The target was a FabA domain protein from Teredinibacter turnerae, possibly a single domain of the full protein. Its site combined a helix and the loop after it, a strand near the N-terminus, and loops further along the chain.

Target sequence: MLIQYQQVSAEHPCFAGHFPGNPLVPGALLLSWVAAYFQVASAGELVAIKNAKFLRPVRPGDQLTYEFDVKSGRPSTGTVRPEAVETQLPENVFLDGAGVGKFSVLITGSAAVVVATGSFEYRA

Starting binder, a 119-residue nanobody: QVQLVESGGGLVQAGGSLRLSCAASGSISSNNWSGWYRQAPGKQRELVATINRYGSTDYADSVKGRFTISRDNAKNTVYLQMNSLKPEDTAVYYCRHRTLRDGTAYDYWGQGTQVTVSS

The two are predicted to dock like this:
Amino acid sequence: MLIQYQQVSAEHPCFAGHFPGNPLVPGALLLSWVAAYFQVASAGELVAIKNAKFLRPVRPGDQLTYEFDVKSGRPSTGTVRPEAVETQLPENVFLDGAGVGKFSVLITGSAAVVVATGSFEYRA
Amino acid sequence: QVQLVESGGGLVQAGGSLRLSCAASGSISSNNWSGWYRQAPGKQRELVATINRYGSTDYADSVKGRFTISRDNAKNTVYLQMNSLKPEDTAVYYCRHRTLRDGTAYDYWGQGTQVTVSS
């Protein structure tokens, strides 16, 4: 599973006018971040996002975790030493073709809360 | 504008070693995904080594145990240490960086460096 982290900037321009007194990240922007964070996690590029569900709002300052479960990628278990740090280093996945996967976006803090889910198609 | 420049290629005997460097000419965040690709004559470009934003590495099976990717964030440089080279490793080697800037992903490629392994 590929994992990426983001601190949502409180000064992000998306909050102007969306909405006064209740700033929220637009769903379309969140999906664009899903695509962008997949690209910096891997050799892959999202070519389609399907079945996206927005379960909770994302707000200024939220700490987001992106999880990508890639079905046809090869896990990077052969090059990472098992140092009993399974919770500290995000996994790497070797992408050398096209495939499908699922994503989740979570707000992380005292308790993790899922804010969006979906499926995707990718190409390497 | 960021440009990537590979260096360290050349001619080497089978069993030898080379170290490739990929230097960025602009500001690149340490949180980049970086990879080395290679393309032999008449073949498609293939990914051979990766290092993600968090320093986790992976390799193609054909180079695993012989090649090591590393990154020096202070120098904005990514390396490929190639040991136990084989004639089959002969190719042009390209580095690639993928970065985020203001939520937008950017994709940069070097122009390549020739590696030739003689038997």
């Amino acid at each position: 599973m590929l994992i990426q982290y983001q601190q949502v900037s409180a000064e992000h321009p998306c909050f102007a006018g969306h909405f006064p007194g209740n700033p929220l990240v637009p769903g379309a922007l969140l999906l664009s971040w899903v695509a962008a964070y997949f690209q910096v996690a891997s050799a892959g590029e999202l070519v389609a996002i399907k079945n996206a569900k927005f379960l909770r709002p994302v707000r200024p300052g939220d700490q987001l975790t992106y999880e990508f479960d890639v079905k046809s990628g090869r896990p990077s278990t052969g090059t990472v030493r098992p140092e009993a740090v399974e919770t500290q280093l995000p996994e790497n996945v070797f992408l050398d073709g096209a495939g499908v996967g699922k994503f989740s976006v979570l707000i992380t803090g005292s308790a993790a809360v899922v804010v969006a889910t979906g499926s995707f198609e990718y190409r390497a | 504008q960021v440009q990537l420049v590979e260096s360290g290629g050349g001619l080497v005997q089978a069993g030898g070693s080379l170290r490739l460097s990929c230097a960025a000419s602009g500001s690149i965040s340490s949180n980049n995904w970086s990879g080395w690709y290679r393309q032999a004559p008449g073949k498609q470009r293939e990914l051979v080594a990766t290092i993600n934003r968090y320093g986790s590495t992976d390799y193609a099976d054909s180079v695993k145990g012989r090649f090591t990717i590393s990154r020096d964030n202070a120098k904005n440089t990514v390396y490929l240490q190639m040991n136990s080279l084989k004639p089959e490793d002969t190719a042009v080697y390209y580095c690639r960086h993928r970065t985020l800037r203001d939520g937008t992903a950017y994709d940069y490629w070097g122009q390549g460096t020739q590696v030739t392994v003689s038997s």

Numbering runs sequentially along each chain, without an antibody scheme. All structures and binding outcomes came from computer models rather than measurements.

## Round 1: R98→N

Binder R98, in CDR3, hydrogen-bonded to the backbone of target Q39, S42, A43 and G44 at the helix end. With R98→N in the starting design, predicted binding declined sharply. No reliable pose emerged; asparagine, short and neutral, probably could not reach that backbone.

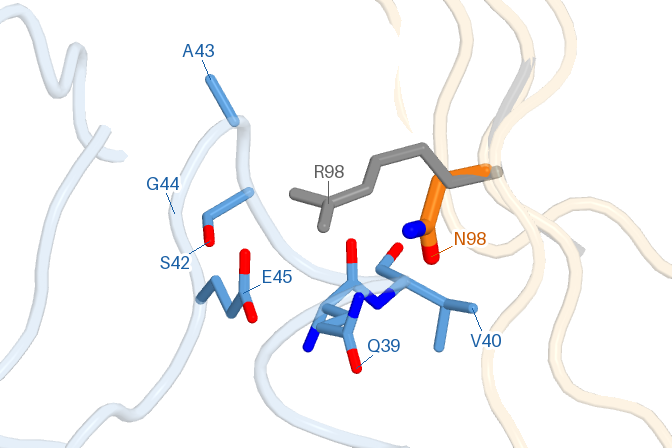
R98→N overlaid on the earlier pose near target Q39 and S42–G44, with the old side chain gray, the new one orange and target residues blue. Only one of the repeated predictions is pictured each time, with dashes for its possible hydrogen bonds; the description keeps to bonds found in a majority of the models.

## Round 2: W33→P

Next came W33→P in CDR1, where the tryptophan lay against target V40–A43. Modelled binding was greatly diminished, and the binder could not be placed with confidence. Proline likely removed a broad packing surface and may have distorted the backbone.

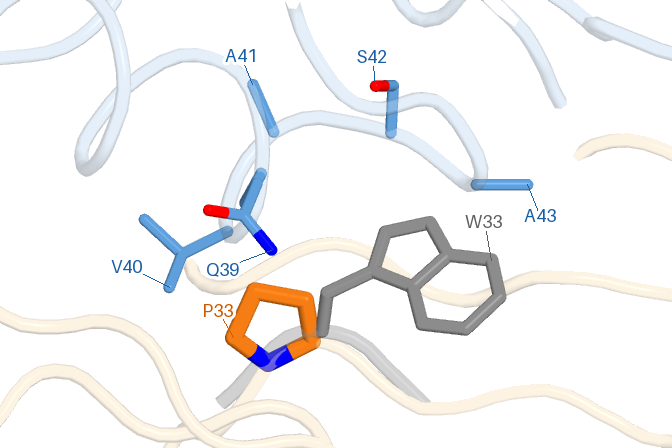
W33→P overlaid on the earlier pose beside target V40–A43.

## Round 3: A105→L

Binder A105, in CDR3, touched target A36 and Q39. The sequence containing A105→L was predicted to bind about as tightly as before. Leucine met target Q39 and V40, while binder W33 lost V40, suggesting a mere trade of contacts. The lead stayed unchanged.

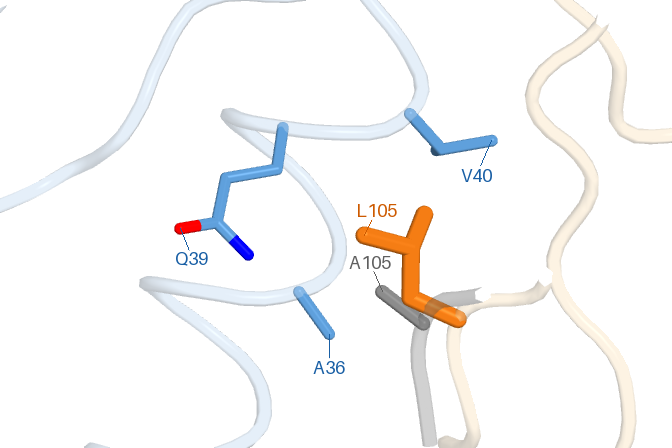
A105→L beside target A36, Q39 and V40.

## Round 4: Y54→R and D58→L

In CDR2, Y54 contacted target P90 and Y5, hydrogen-bonding to the latter's backbone. D58 formed a salt bridge with target R74 and touched S76 and F94. Predicted affinity with Y54→R and D58→L was much worse, with no dependable pose. Losing either the ring or the polar group could have been responsible.

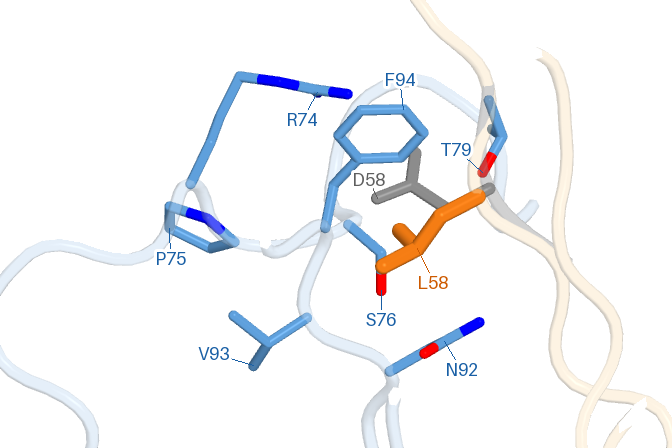
D58→L overlaid on the earlier pose near target R74, S76 and F94.

## Round 5: L100→K

Binder L100, in CDR3, rested on target A36, Y37 and V40. When L100→K was introduced, predicted binding fell steeply. The model found no convincing pose, plausibly because this hydrophobic patch offered a charge no partner.

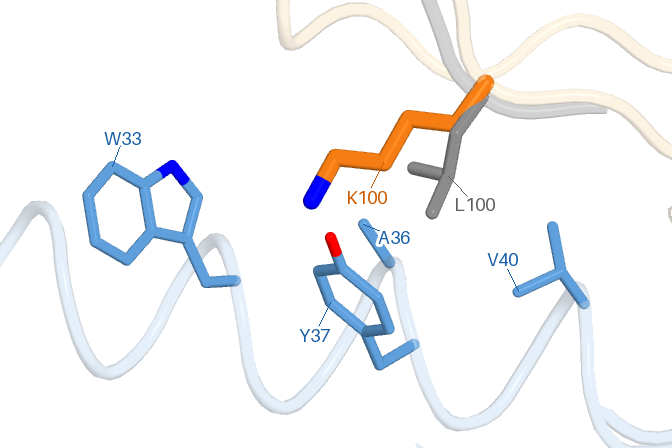
L100→K overlaid on the earlier pose against target A36, Y37 and V40.

## Round 6: G103→D

G103→D altered a CDR3 glycine that only grazed target W33 and A36. Modelled binding was greatly enhanced, making this the current lead. Aspartate hydrogen-bonded to target H12 and W33 and packed on the latter, apparently using polar partners that glycine had left free. Binder N52 also gained a bond to the target P90 backbone. Binder W33 lost target V40, and target R74 parted from both its salt-bridge partner, binder D58, and the like-charged binder K64.

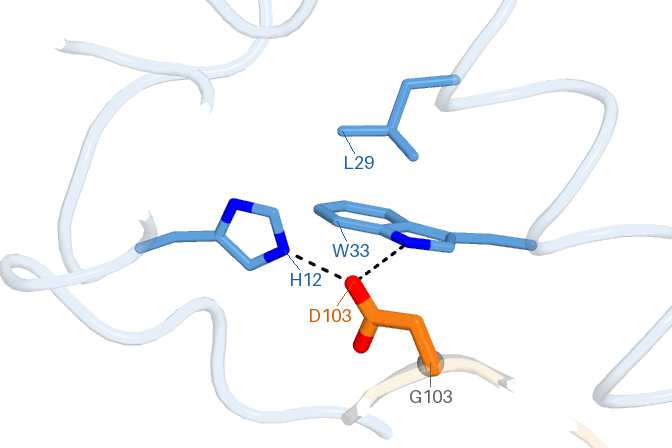
G103→D near target H12, L29 and W33.

## Round 7: D103→R

Binder D103 now bonded to target H12 and W33. The sequence containing D103→R was predicted to bind far more loosely and had no reliable pose. Arginine was probably too long, and its side chain donates hydrogen bonds where aspartate could accept them.

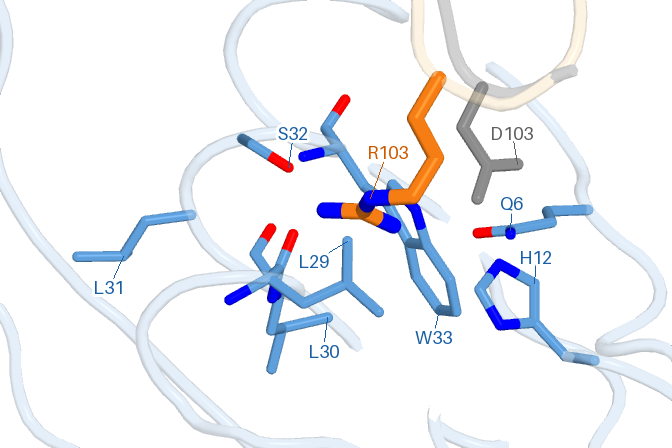
D103→R overlaid on the earlier pose near target Q6, H12 and W33.

## Round 8: L100→W

In the current lead, L100 touched target Y37 and V40. Predicted affinity with L100→W was much worse, and the binder's placement became uncertain. Together with the lysine result, this suggested that the patch needed a hydrophobic side chain of modest size.

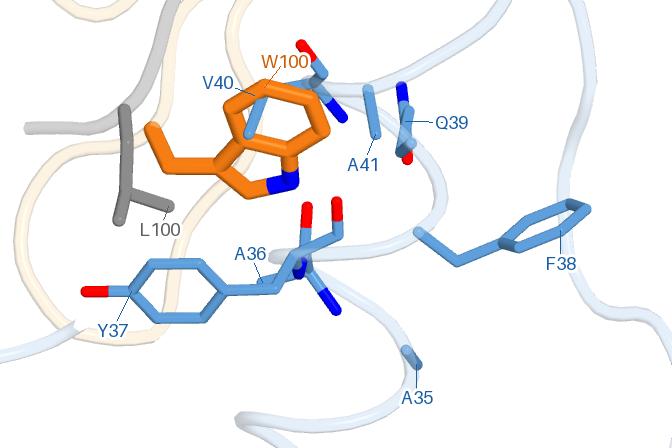
L100→W overlaid on the earlier pose against target A36, Y37 and V40.

## Round 9: N32→S

Binder N32, in CDR1, had no lasting target contact. When N32→S entered the current lead, predicted binding improved, and the mutation was kept. Serine made no lasting contact either, but binder D103 exchanged its bond to target H12 for bonds to Q6 and Y37, and packed on Y37. The benefit may have come indirectly, through loop positioning.

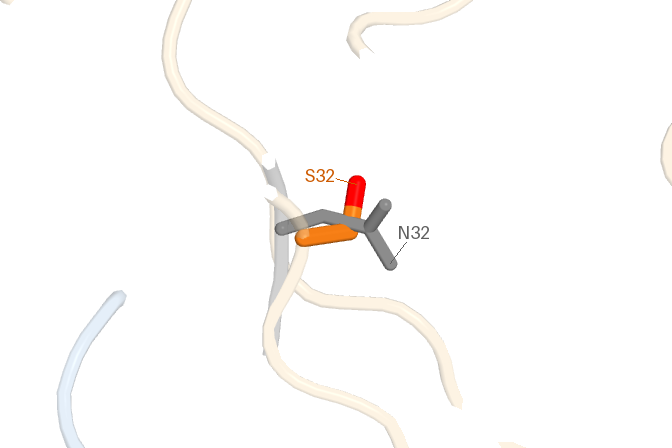
N32→S, with no target residue close enough to draw.

## Round 10: R98→Y and D107→K

R98→Y and D107→K were examined together in CDR3. R98 held the backbone at the target's helix end and by now formed a salt bridge with target E45; D107 only brushed target Q39. Modelled binding was greatly diminished, leaving no trustworthy pose. Losing arginine's bonds was a plausible cause, though neither mutation was tested alone.

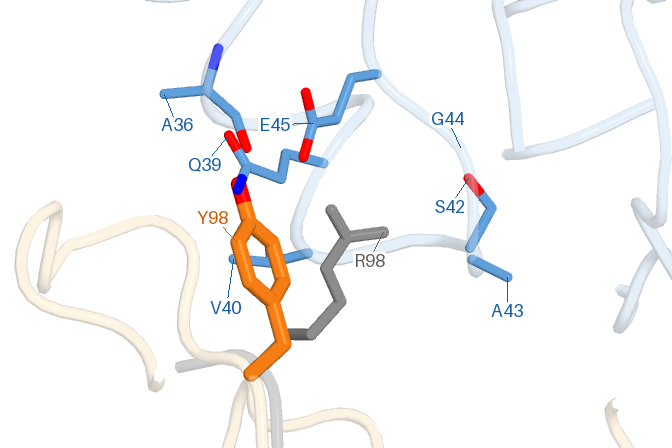
R98→Y overlaid on the earlier pose near target Q39 and S42–E45.

## Round 11: R98→K

Binder R98 still engaged target Q39 and S42–E45. The sequence containing R98→K was predicted to bind more tightly and became the current lead. Lysine kept the backbone bonds, added packing on target V40 and gave up the E45 salt bridge, while binder R96 gained a bond to the target A43 backbone. Carbonyls exposed at a helix end attract positive groups, and lysine's smaller tip may have fitted them better.

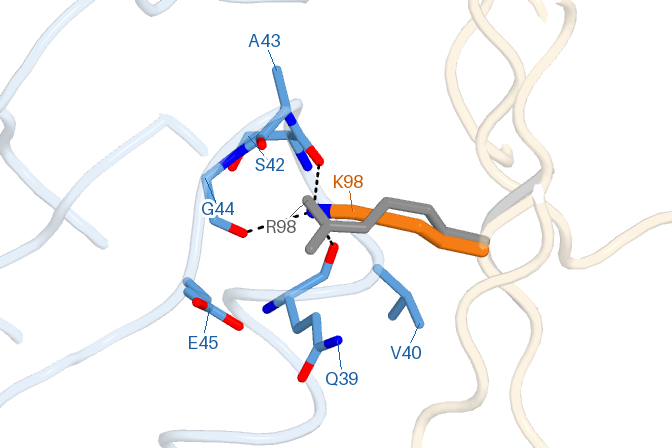
R98→K beside target Q39, V40 and S42–E45.

## Round 12: S34→I and D58→N

Binder S34, in CDR1, made no persistent contact. D58 was again paired with target R74, bonded to T77 and touched S76, N92 and F94. Predicted affinity with S34→I and D58→N improved, and both were carried forward. Isoleucine stayed off the interface. Asparagine left R74, S76 and T77, kept packing on N92 and F94, and bonded to the N92 backbone. The salt bridge thus looked dispensable, but the gain could not be assigned to either mutation.

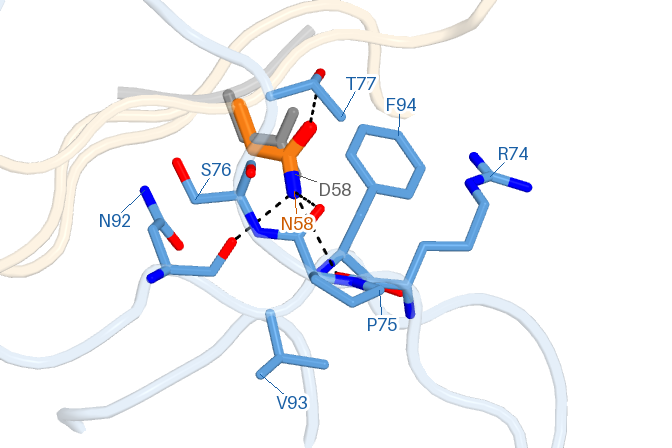
D58→N near target R74, N92 and F94.

## Round 13: G55→P

Binder G55, in CDR2, had no regular target contact. With G55→P in the current lead, predicted binding declined. Proline had none either, but binder N52 lost its bond to target P90, and binder R53 lost target Q4 and V40. New contacts from binder N31 to target Q4 and binder L100 to target A36 did not compensate. The rigid ring probably reshaped CDR2.

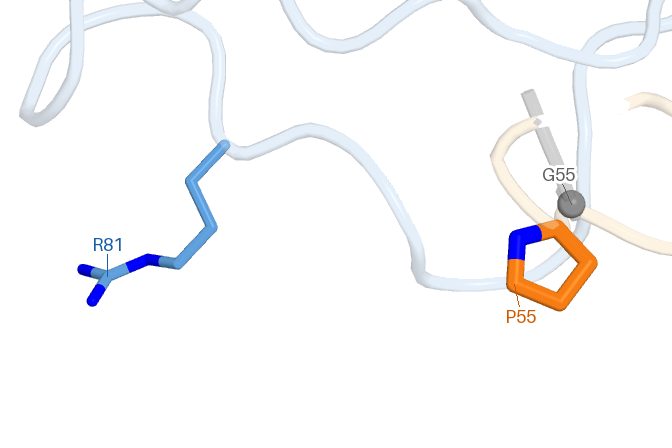
G55→P near target R81.

## Round 14: D103→N

D103→N changed the binder residue that bonded to target Q6 and Y37 and packed on target W33 and Y37. Modelled binding was essentially unaffected, and the lead kept aspartate. Asparagine made the same contacts, implying that size and hydrogen bonding mattered more than negative charge.

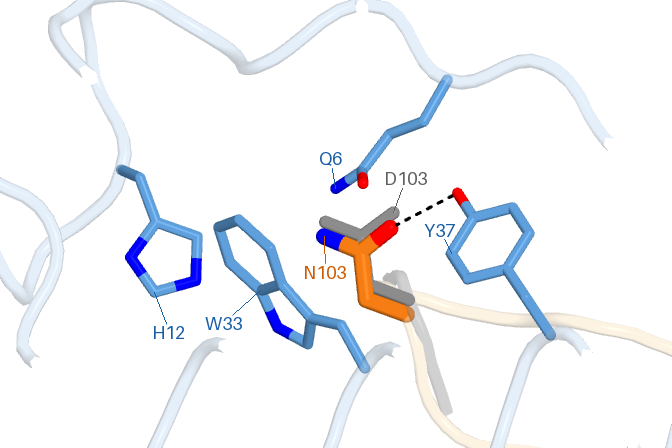
D103→N among target Q6, H12, W33 and Y37.

## Round 15: N58→L and K98→N

Binder N58 contacted target N92 and F94, and K98 held the backbone at the target's helix end. The sequence containing N58→L and K98→N was predicted to bind far more loosely, with no credible pose. Asparagine at 98 had been damaging alone and might explain this, so leucine's share remained unknown.

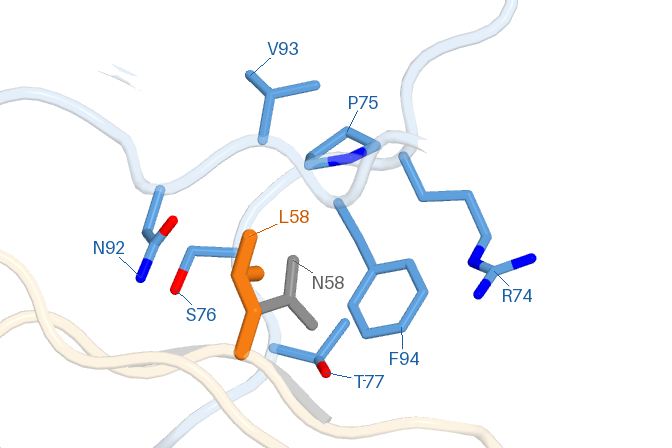
N58→L overlaid on the earlier pose near target R74, N92 and F94.

## Round 16: W33→V

Binder W33 covered target A41, S42 and A43. Predicted affinity with W33→V was much worse. Valine touched only target V40 and A43, and binder N52 and R53 lost their contacts with target P90, Q4 and V40. Binder K98 gained a bond to target Q39 and binder L100 reached target A36, but, as with proline, a small side chain seemed unable to replace the broad ring.

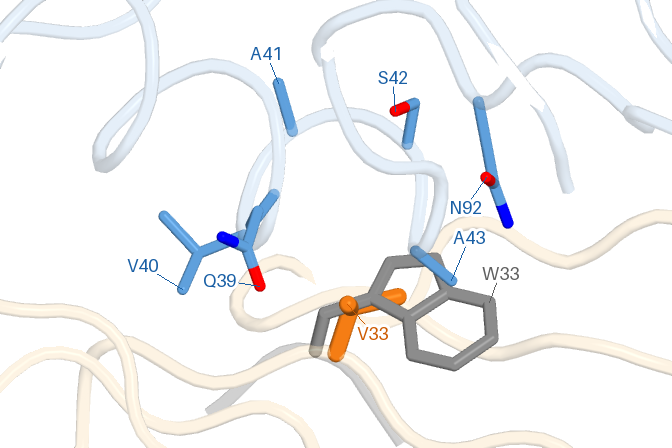
W33→V beside target V40–A43 and N92.

## The resulting design

The best design was the round 12 lead, carrying N32→S, S34→I, D58→N, R98→K and G103→D. It was predicted to bind far better than the start, with a confidently modelled interface.

Final sequence: QVQLVESGGGLVQAGGSLRLSCAASGSISSNSWIGWYRQAPGKQRELVATINRYGSTNYADSVKGRFTISRDNAKNTVYLQMNSLKPEDTAVYYCRHKTLRDDTAYDYWGQGTQVTVSS

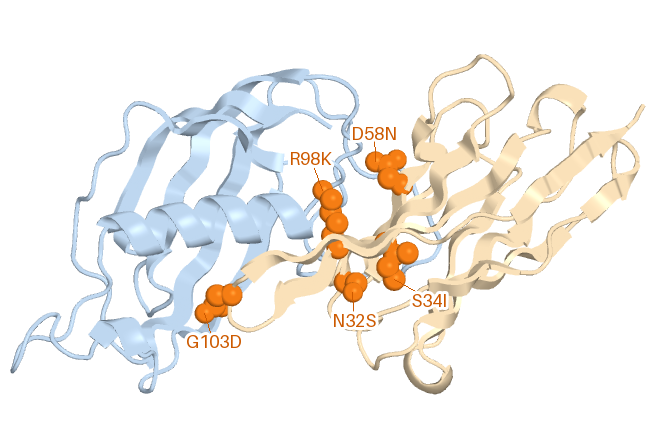
The final complex, with the target pale blue, the binder pale orange and side chains that differ from the start as orange spheres.

The predictions favored a long, positive side chain at binder 98, preferably lysine, facing the backbone of target Q39 and S42–G44. They favored tryptophan at binder 33 over target A41–A43, leucine at 100 on target Y37 and V40, and a short hydrogen-bonding residue, aspartate or asparagine, at 103 beside target Q6, W33 and Y37. CDR2 held target Q4, Y5, P90, N92 and F94, and needed no salt bridge to target R74. Serine was preferred at binder 32, isoleucine at 34 and asparagine at 58 were supported only as a pair, and 105 tolerated leucine.

The models argued against shrinking binder 33, placing asparagine at 98, putting lysine or tryptophan at 100, using arginine at 103, or stiffening CDR2 with proline at 55.